# Nanobody design against a GINS subunit domain-containing protein

Target sequence, from Nitrososphaerota: MIRIADSEGVHVTGFELAEVKFTFESAVDVDVAGTKIKAREGEVMNLPRYVAAILEGEKYGQIQEQDMVVELKQAIVKENVQGEFEISTLDEHFYIRLRAYMKKLPETDYDKVESMLYSLLRKRHGKIVRLADSSKLTAELSSKMTVEEREFYVKLHEISSGFTGRIMGGEK

Starting binder, a 114-residue nanobody (VHH): QVQLVESGGGLVQAEGSLRLSCLVSGDVTDVYMMGWYRQAPGKQREFVARIIMFGAIQYADSVRGRFTISKDNSKKTLYLQMGSLQPEDTAVYYCRLLTDNVYWGQGTQVTVSS

This is the structural model for those sequences.
């Protein structure tokens, strides 16, 4: 069974459970998803992201996203120096984290980061297509890919091998 | 040198239609995205529609079903077909091209009268 990502992508337990810094912009005394939260305006807490996201959606404050510009630049450099049949390692939640960070950027910085993300994605997309055409997703390759990329790889391989199997008379 | 020139704006009555064009001049390589954005008086510039690399098309919820983005690579032109126009669509419409650099056009005014 292939799982399909929704608007915020695949439900990613590690990303949602990771602690993030949250800055309160009003005093609160609430219960969020079973977690009691009592804070003053200006207070900073480390909270599981899913809790912080609810508080942010209710406008009690803002999540403080970690800066990802250096990580993104390093990812681009690493990807460009490797060959067409090698893929560098990204954190499995890289794209989800990067998109969360980008939502907080001022317009001028957003444009630069957006361009860099497209550059990285184009390069990795091409490599994944080539790799998926030749083999099933191994544990080694899986450890280098994000959750979205793993799903993409598996679907591509299924389509490619299924096509070949149909032409040659085998079952996929 | 890359330049974007919008055209096709104007005054139209509600429920009317307009087609915007954006001509890309100059040599452009590695296009990541081409799109339309708009800015109404006193508001921030907002996304309208875009074509991203590998051909995916995206629309803002406010225009989905009413607007159609397309491009003609031979004419180096991006289009926005706008239908069922409402006064809330009144804005300056900008063409955006994203490569390793960001390019914007000067904009074309669209005014929808009630």
């Amino acid at each position: 069974m292939i799982r399909i990502a929704d608007s915020e992508g695949v439900h990613v337990t590690g990303f949602e459970l990771a602690e993030v810094k949250f800055t309160f912009e009003s005093a609160v005394d609430v219960d969020v998803a079973g977690t009691k939260i009592k804070a003053r305006e200006g207070e900073v807490m480390n909270l599981p992201r899913y809790v912080a996201a609810i508080l942010e959606g209710e406008k009690y404050g803002q999540i403080q996203e970690q800066d990802m510009v250096v990580e993104l630049k390093q990812a681009i450099v690493k990807e460009n120096v490797q060959g067409e049949f090698e893929i560098s390692t990204l954190d499995e939640h890289f794209y989800i984290r990067l998109r969360a960070y980008m939502k907080k950027l001022p317009e001028t910085d957003y444009d630069k980061v957006e361009s860099m993300l497209y550059s990285l994605l184009r390069k990795r997309h091409g490599k994944i297509v080539r790799l998926a055409d030749s083999s099933k997703l191994t544990a080694e390759l899986s450890s280098k890919m994000t959750v979205e990329e793993r799903e993409f790889y598996v679907k591509l391989h299924e389509i490619s091998s299924g096509f070949t199997g149909r032409i040659m008379g085998g079952e996929k | 040198q890359v330049q974007l020139v919008e055209s096709g704006g104007g005054l139209v009555q509600a429920e009317g239609s307009l087609r915007l064009s954006c001509l890309v001049s100059g040599d452009v390589t590695d296009v990541y995205m081409m799109g339309w954005y708009r800015q109404a008086p006193g508001k921030q510039r907002e996304f309208v529609a875009r074509i991203i690399m590998f051909g995916a098309i995206q629309y803002a919820d406010s225009v989905r079903g009413r607007f159609t983005i397309s491009k003609d690579n031979s004419k180096k032109t991006l289009y926005l077909q706008m239908g069922s126009l409402q006064p809330e669509d009144t804005a300056v419409y900008y063409c955006r091209l994203l490569t390793d650099n960001v390019y914007w056009g000067q904009g074309t005014q669209v005014t929808v009268s009630s």

The site is a helical surface of the target with an acidic end (Glu107, Tyr110, Asp111, Glu114), a middle of serines and a tyrosine (Ser115, Tyr118, Ser119), and a more basic end (Leu121, Arg122, His125). Residues are numbered sequentially along each chain, not by an antibody scheme. All structures and binding effects here are model predictions, and experiments might show otherwise.

Each candidate is built on the baseline, meaning the best design so far, and is compared with it. Changes are always in the binder.

Candidate 1. T99N, in CDR3, produces looser predicted binding than the baseline. Thr99 makes a backbone hydrogen bond to the target's Ser115, and Asn99 keeps it, while the binder's Met33 gains a contact with target Tyr118. The contacts do not explain the decline, though the β-branched threonine may hold the loop in a better shape. Thr99 stays.

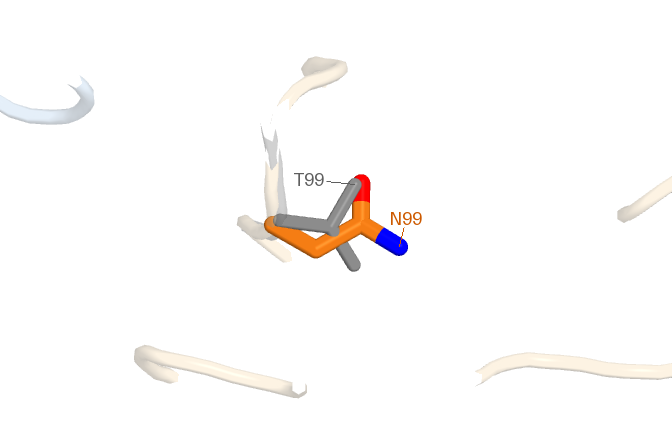
Close-up of T99N, with no target residue near enough to draw; in the close-ups the old side chain is gray, the new one orange and target residues blue. Only one of the repeated predictions is pictured each time, with dashes for its possible hydrogen bonds; the text goes by what most predictions agree on, which may be fewer bonds.

Candidate 2. L98Y, in CDR3, is assessed for its effect on binding, and the prediction is strongly unfavorable. Leu98 lies against the target's Glu114, Ser115 and Tyr118, in the middle of the site. With tyrosine there, the complex cannot be modelled reliably. A long, rigid ring probably does not fit where leucine meets the helix, and the change is dropped.

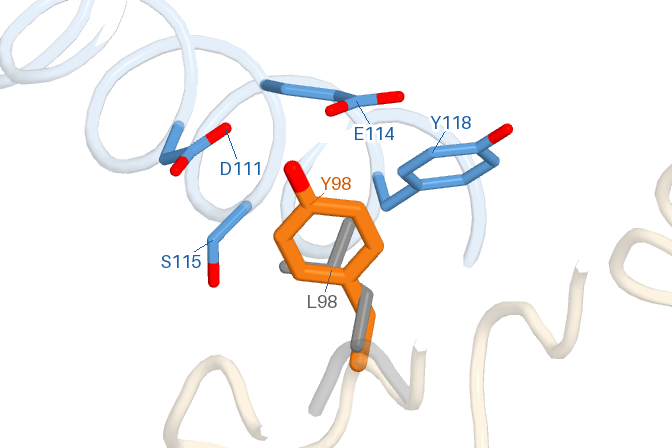
L98Y laid onto the baseline pose, with target Asp111, Glu114, Ser115 and Tyr118.

Candidate 3. Given V102Y, also in CDR3, predicted binding drops sharply. Val102 rests against the target's Asp111, whereas the tyrosine variant finds no dependable placement on the target. The larger side chain may crowd Asp111, which also forms a salt bridge with the binder's Arg96. Val102 is kept.

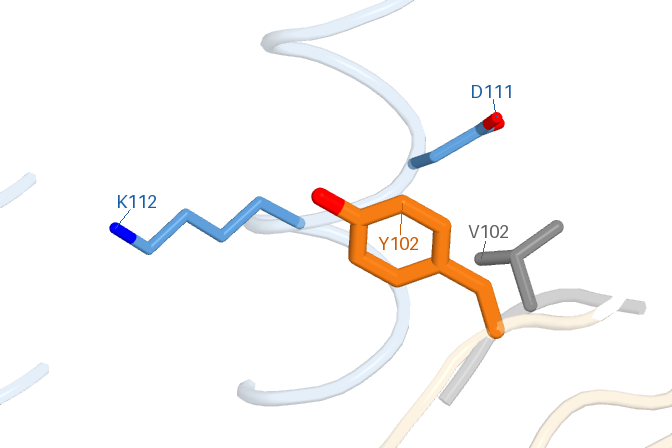
V102Y beside target Asp111 and Lys112.

Candidate 4. V31M, in CDR1, weakens modelled binding relative to the baseline. Val31 makes a backbone hydrogen bond to the target's Arg122, but Met31 has no consistent contact with the target. Elsewhere, binder Tyr32 loses touch with target Tyr118 and Ser119, and binder Ile52 with Tyr118. In exchange, the binder's Asp30 hydrogen-bonds to Tyr118, its Met33 meets the same ring, and its Asn101 gains a backbone hydrogen bond to target Ser115. Valine may help set the shape of CDR1, and the new contacts apparently do not repay the lost ones. The baseline stands.

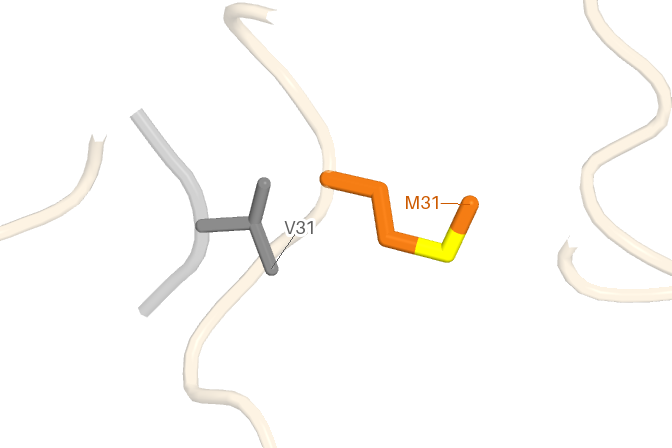
Close-up of V31M, with no target residue near enough to draw.

Candidate 5. For F54L, in CDR2, the computed effect on binding is strongly unfavorable. Phe54 sits against the target's His125, and with leucine the position of the binder becomes uncertain. Leucine is still hydrophobic but shorter and not flat, which suggests that the histidine is better met by an aromatic ring. The change is discarded.

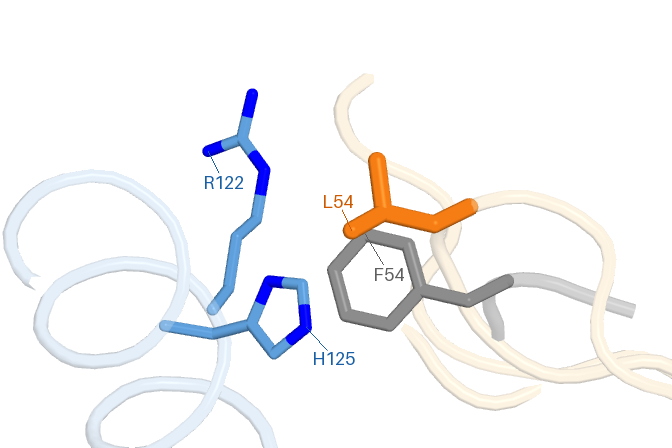
F54L with target Arg122 and His125.

Candidate 6. With F54Y, predicted binding to the target rises. Tyr54 leans on the target's His125 just as Phe54 does, so the aromatic contact survives. The hydroxyl may suit the polar surroundings, but it forms no new hydrogen bond, and the contacts leave the gain unexplained. This candidate becomes the baseline.

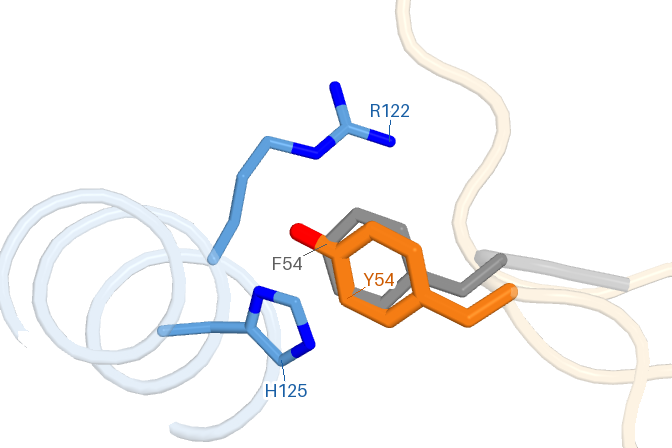
F54Y with target Arg122 and His125.

Candidate 7. D30Y in CDR1 and L98V in CDR3 together produce tighter predicted binding than the baseline. Asp30 forms a salt bridge with the target's Arg122, and Tyr30 lies against that arginine instead, a pairing that aromatic rings often favor. Val98 keeps leucine's contacts with target Ser115 and Tyr118 but no longer reaches Glu114, and binder Tyr32 loses its contact with Ser115. Either the new ring or a less crowded center could be responsible, and neither change is tested alone. Both are carried forward.

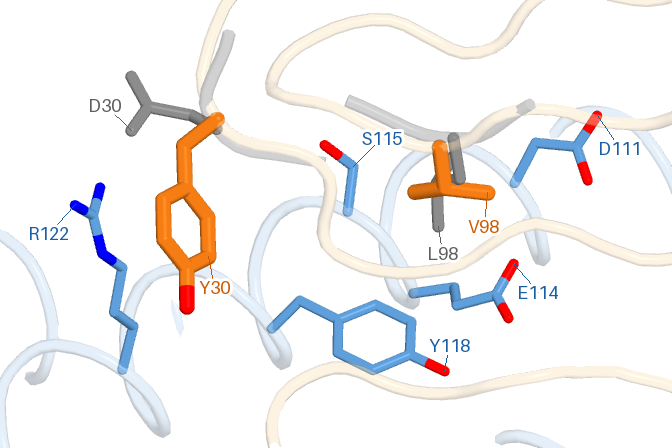
D30Y and L98V with target Asp111, Glu114, Ser115, Tyr118 and Arg122.

Candidate 8. R96K, in CDR3, is evaluated for binding, and the predicted effect is favorable. Like Arg96, Lys96 forms salt bridges with the target's Asp111 and Glu114, so positive charge still faces the acidic patch. The binder's framework residue Trp104 also gains a hydrogen bond to Asp111. Lysine's smaller head group may leave room for that bond to form. Lys96 joins the baseline.

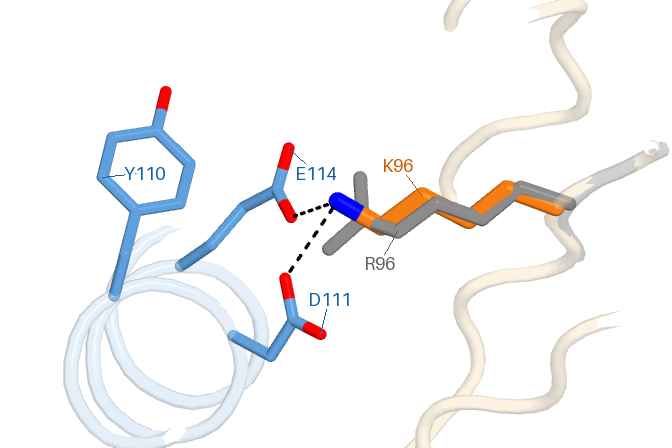
R96K with target Tyr110, Asp111 and Glu114.

Candidate 9. Given M53Y, in CDR2, modelled binding falls. Met53 fits against the target's Tyr118, Leu121 and Arg122. Tyr53 keeps Tyr118 and Arg122 and adds a hydrogen bond to target His125, but gives up Leu121. The salt bridge from binder Arg50 to target Glu114 also disappears, as does the contact from binder Ile52 to Tyr118. Flexible methionine seems to follow this surface in a way that a stiff ring cannot without disturbing the rest of CDR2. Met53 stays.

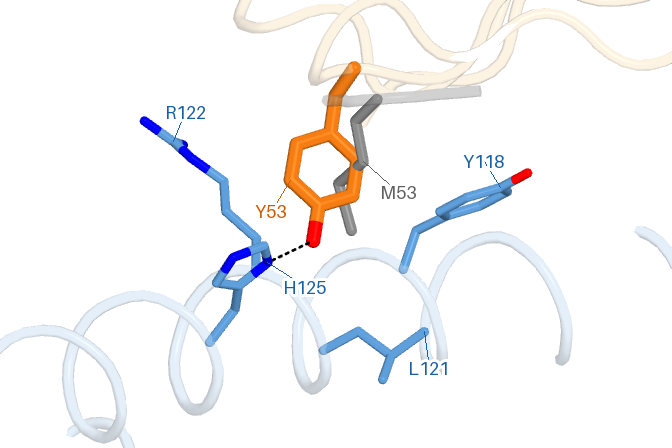
M53Y with target Tyr118, Leu121, Arg122 and His125.

Candidate 10. Y54F, compared with the baseline, produces roughly equivalent predicted binding. Tyr54 touches the target's His125, and the restored Phe54 touches both His125 and Arg122. The advantage of tyrosine in candidate 6 therefore does not recur in this background. Together with the leucine result, this suggests that the ring matters more than its hydroxyl. The baseline keeps Tyr54.

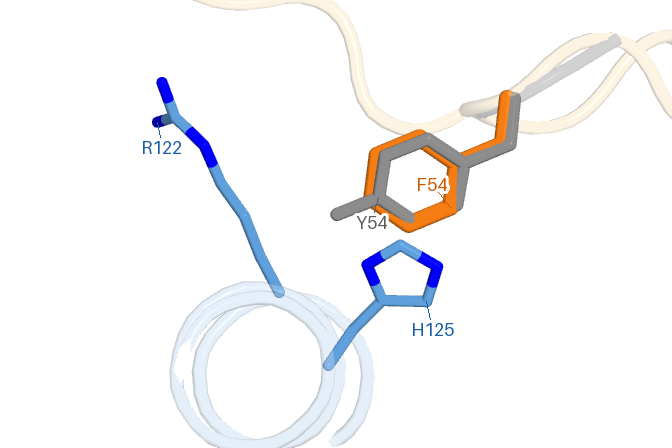
Y54F with target Arg122 and His125.

Candidate 11. For V98Y, the computed verdict on binding is strongly unfavorable. Val98 nestles against the target's Ser115 and Tyr118, and tyrosine again leaves no trustworthy model of the complex. The result matches candidate 2 despite the intervening changes, which supports the idea that this position has room for an aliphatic side chain but not for tyrosine. Val98 is retained.

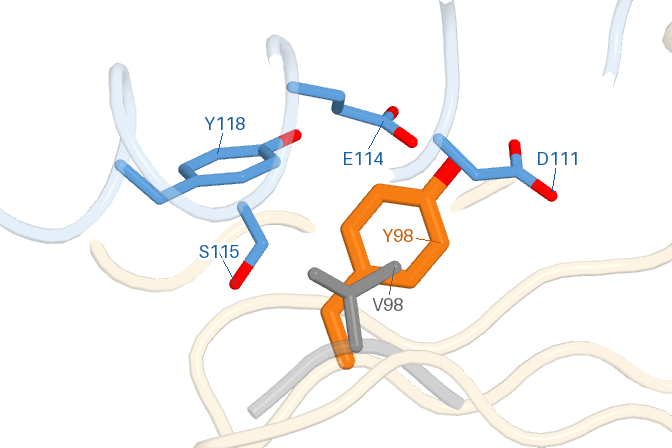
V98Y laid onto the baseline pose, with target Asp111, Glu114, Ser115 and Tyr118.

Candidate 12. With V102T, predicted binding stays about level. Thr102 rests against the target's Asp111 as valine does, and its hydroxyl adds no hydrogen bond. The two residues have nearly the same branched shape, so, taken with candidate 3, size appears to count for more than polarity here. Val102 remains in the baseline.

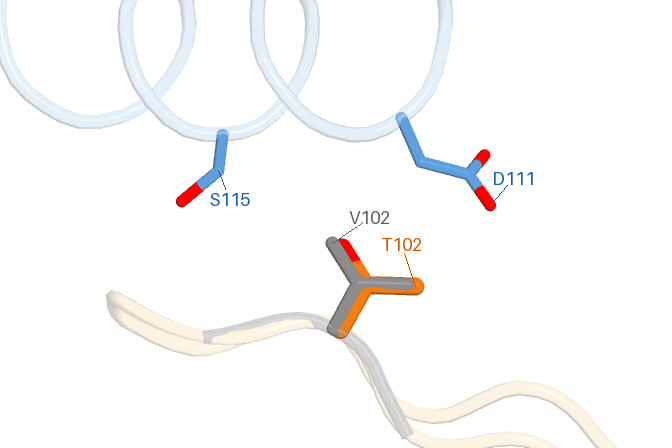
V102T with target Asp111 and Ser115.

Candidate 13. K96R and V102P, both in CDR3, produce looser predicted binding than the baseline. Arg96 keeps lysine's salt bridges with the target's Asp111 and Glu114 and also presses against Asp111. Pro102 only grazes target Asp111 and Ser115, where valine sits firmly against Asp111. Returning to arginine may undo the gain of candidate 8, and proline may distort the loop backbone, but their shares cannot be separated here. Neither change is kept.

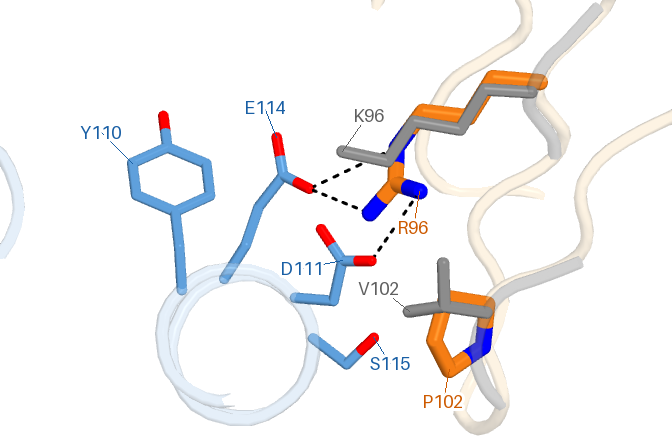
K96R and V102P with target Tyr110, Asp111, Glu114 and Ser115.

Candidate 14. I52Y, in CDR2, is assessed for binding, and the prediction is strongly unfavorable. Ile52 lies against the target's Tyr118, whereas Tyr52 merely brushes target Glu114, and the whole binder shifts. Binder Tyr30 leaves target Arg122 and hydrogen-bonds to the backbone of Ser115. Binder Tyr32 leaves target Ser119 and gains contact with Glu114, including a hydrogen bond, while binder Met33 loses Tyr118. The ring is probably too bulky for the space beside Tyr118 and forces a poorer fit. Ile52 stays.

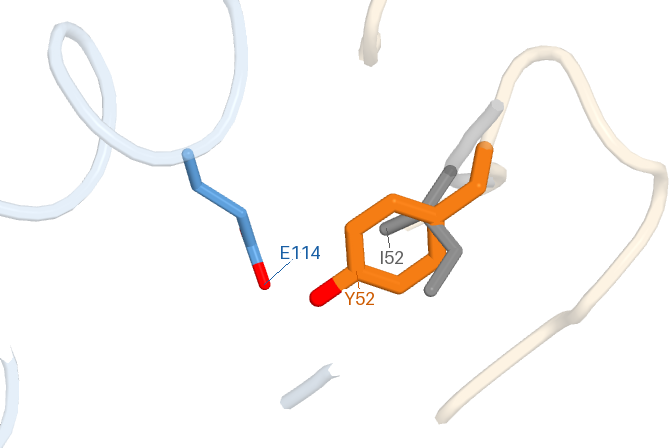
I52Y with target Glu114, the old binder laid onto the new pose.

Candidate 15. Given Y32I, in CDR1, predicted binding drops steeply. Tyr32 spans the target's Tyr118, Ser119 and Arg122, and with isoleucine no reliable bound arrangement emerges. A short, branched side chain probably cannot cover the same stretch of helix or offer a flat face to the arginine. Tyr32 is kept.

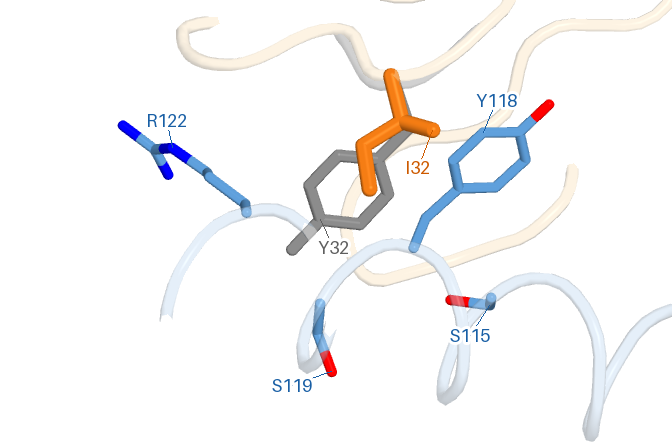
Y32I laid onto the baseline pose, with target Ser115, Tyr118, Ser119 and Arg122.

The best design overall is candidate 8, which carries D30Y, F54Y, R96K and L98V. It is predicted to bind far better than the starting nanobody, and its interface is modelled with confidence.

Final sequence: QVQLVESGGGLVQAEGSLRLSCLVSGDVTYVYMMGWYRQAPGKQREFVARIIMYGAIQYADSVRGRFTISKDNSKKTLYLQMGSLQPEDTAVYYCKLVTDNVYWGQGTQVTVSS

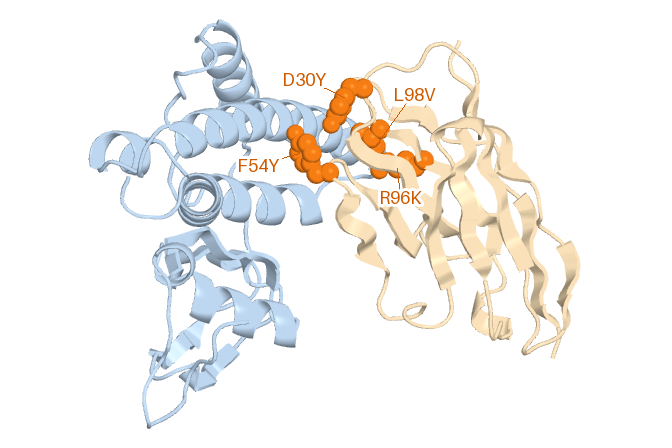
The whole final complex, with the target pale blue, the binder pale orange and the side chains that differ from the start as orange spheres.

At the acidic end of this target, the predictions favor positive charge on the binder. Arg45 pairs with target Glu107, Arg50 with Glu114, and position 96 with Asp111 and Glu114, where lysine does better than arginine. Binder Trp104 adds a hydrogen bond to Asp111, and position 102 beside it suits a small branched residue, valine or threonine.

In the middle, the predictions favor aliphatic side chains around the target's Tyr118: the binder's Met33, Ile52, flexible Met53 and a compact residue such as valine at 98. Binder Thr99 and Asp100 hold target Ser115 through backbone hydrogen bonds. Toward the basic end, aromatic rings are preferred, with binder Tyr32 across target Tyr118, Ser119 and Arg122, and tyrosine or phenylalanine at 54 against His125. Binder Tyr30 against Arg122 fits this pattern, although its benefit is seen only together with L98V.

The predictions argue against tyrosine at binder positions 52, 53, 98 and 102, and against trading the rings at 32 and 54 for branched aliphatic residues. They also favor leaving Val31 and Thr99 in place, and they give no support to proline at 102. A new hydrogen bond is not enough to expect tighter binding when it costs the close fit around the target's Tyr118.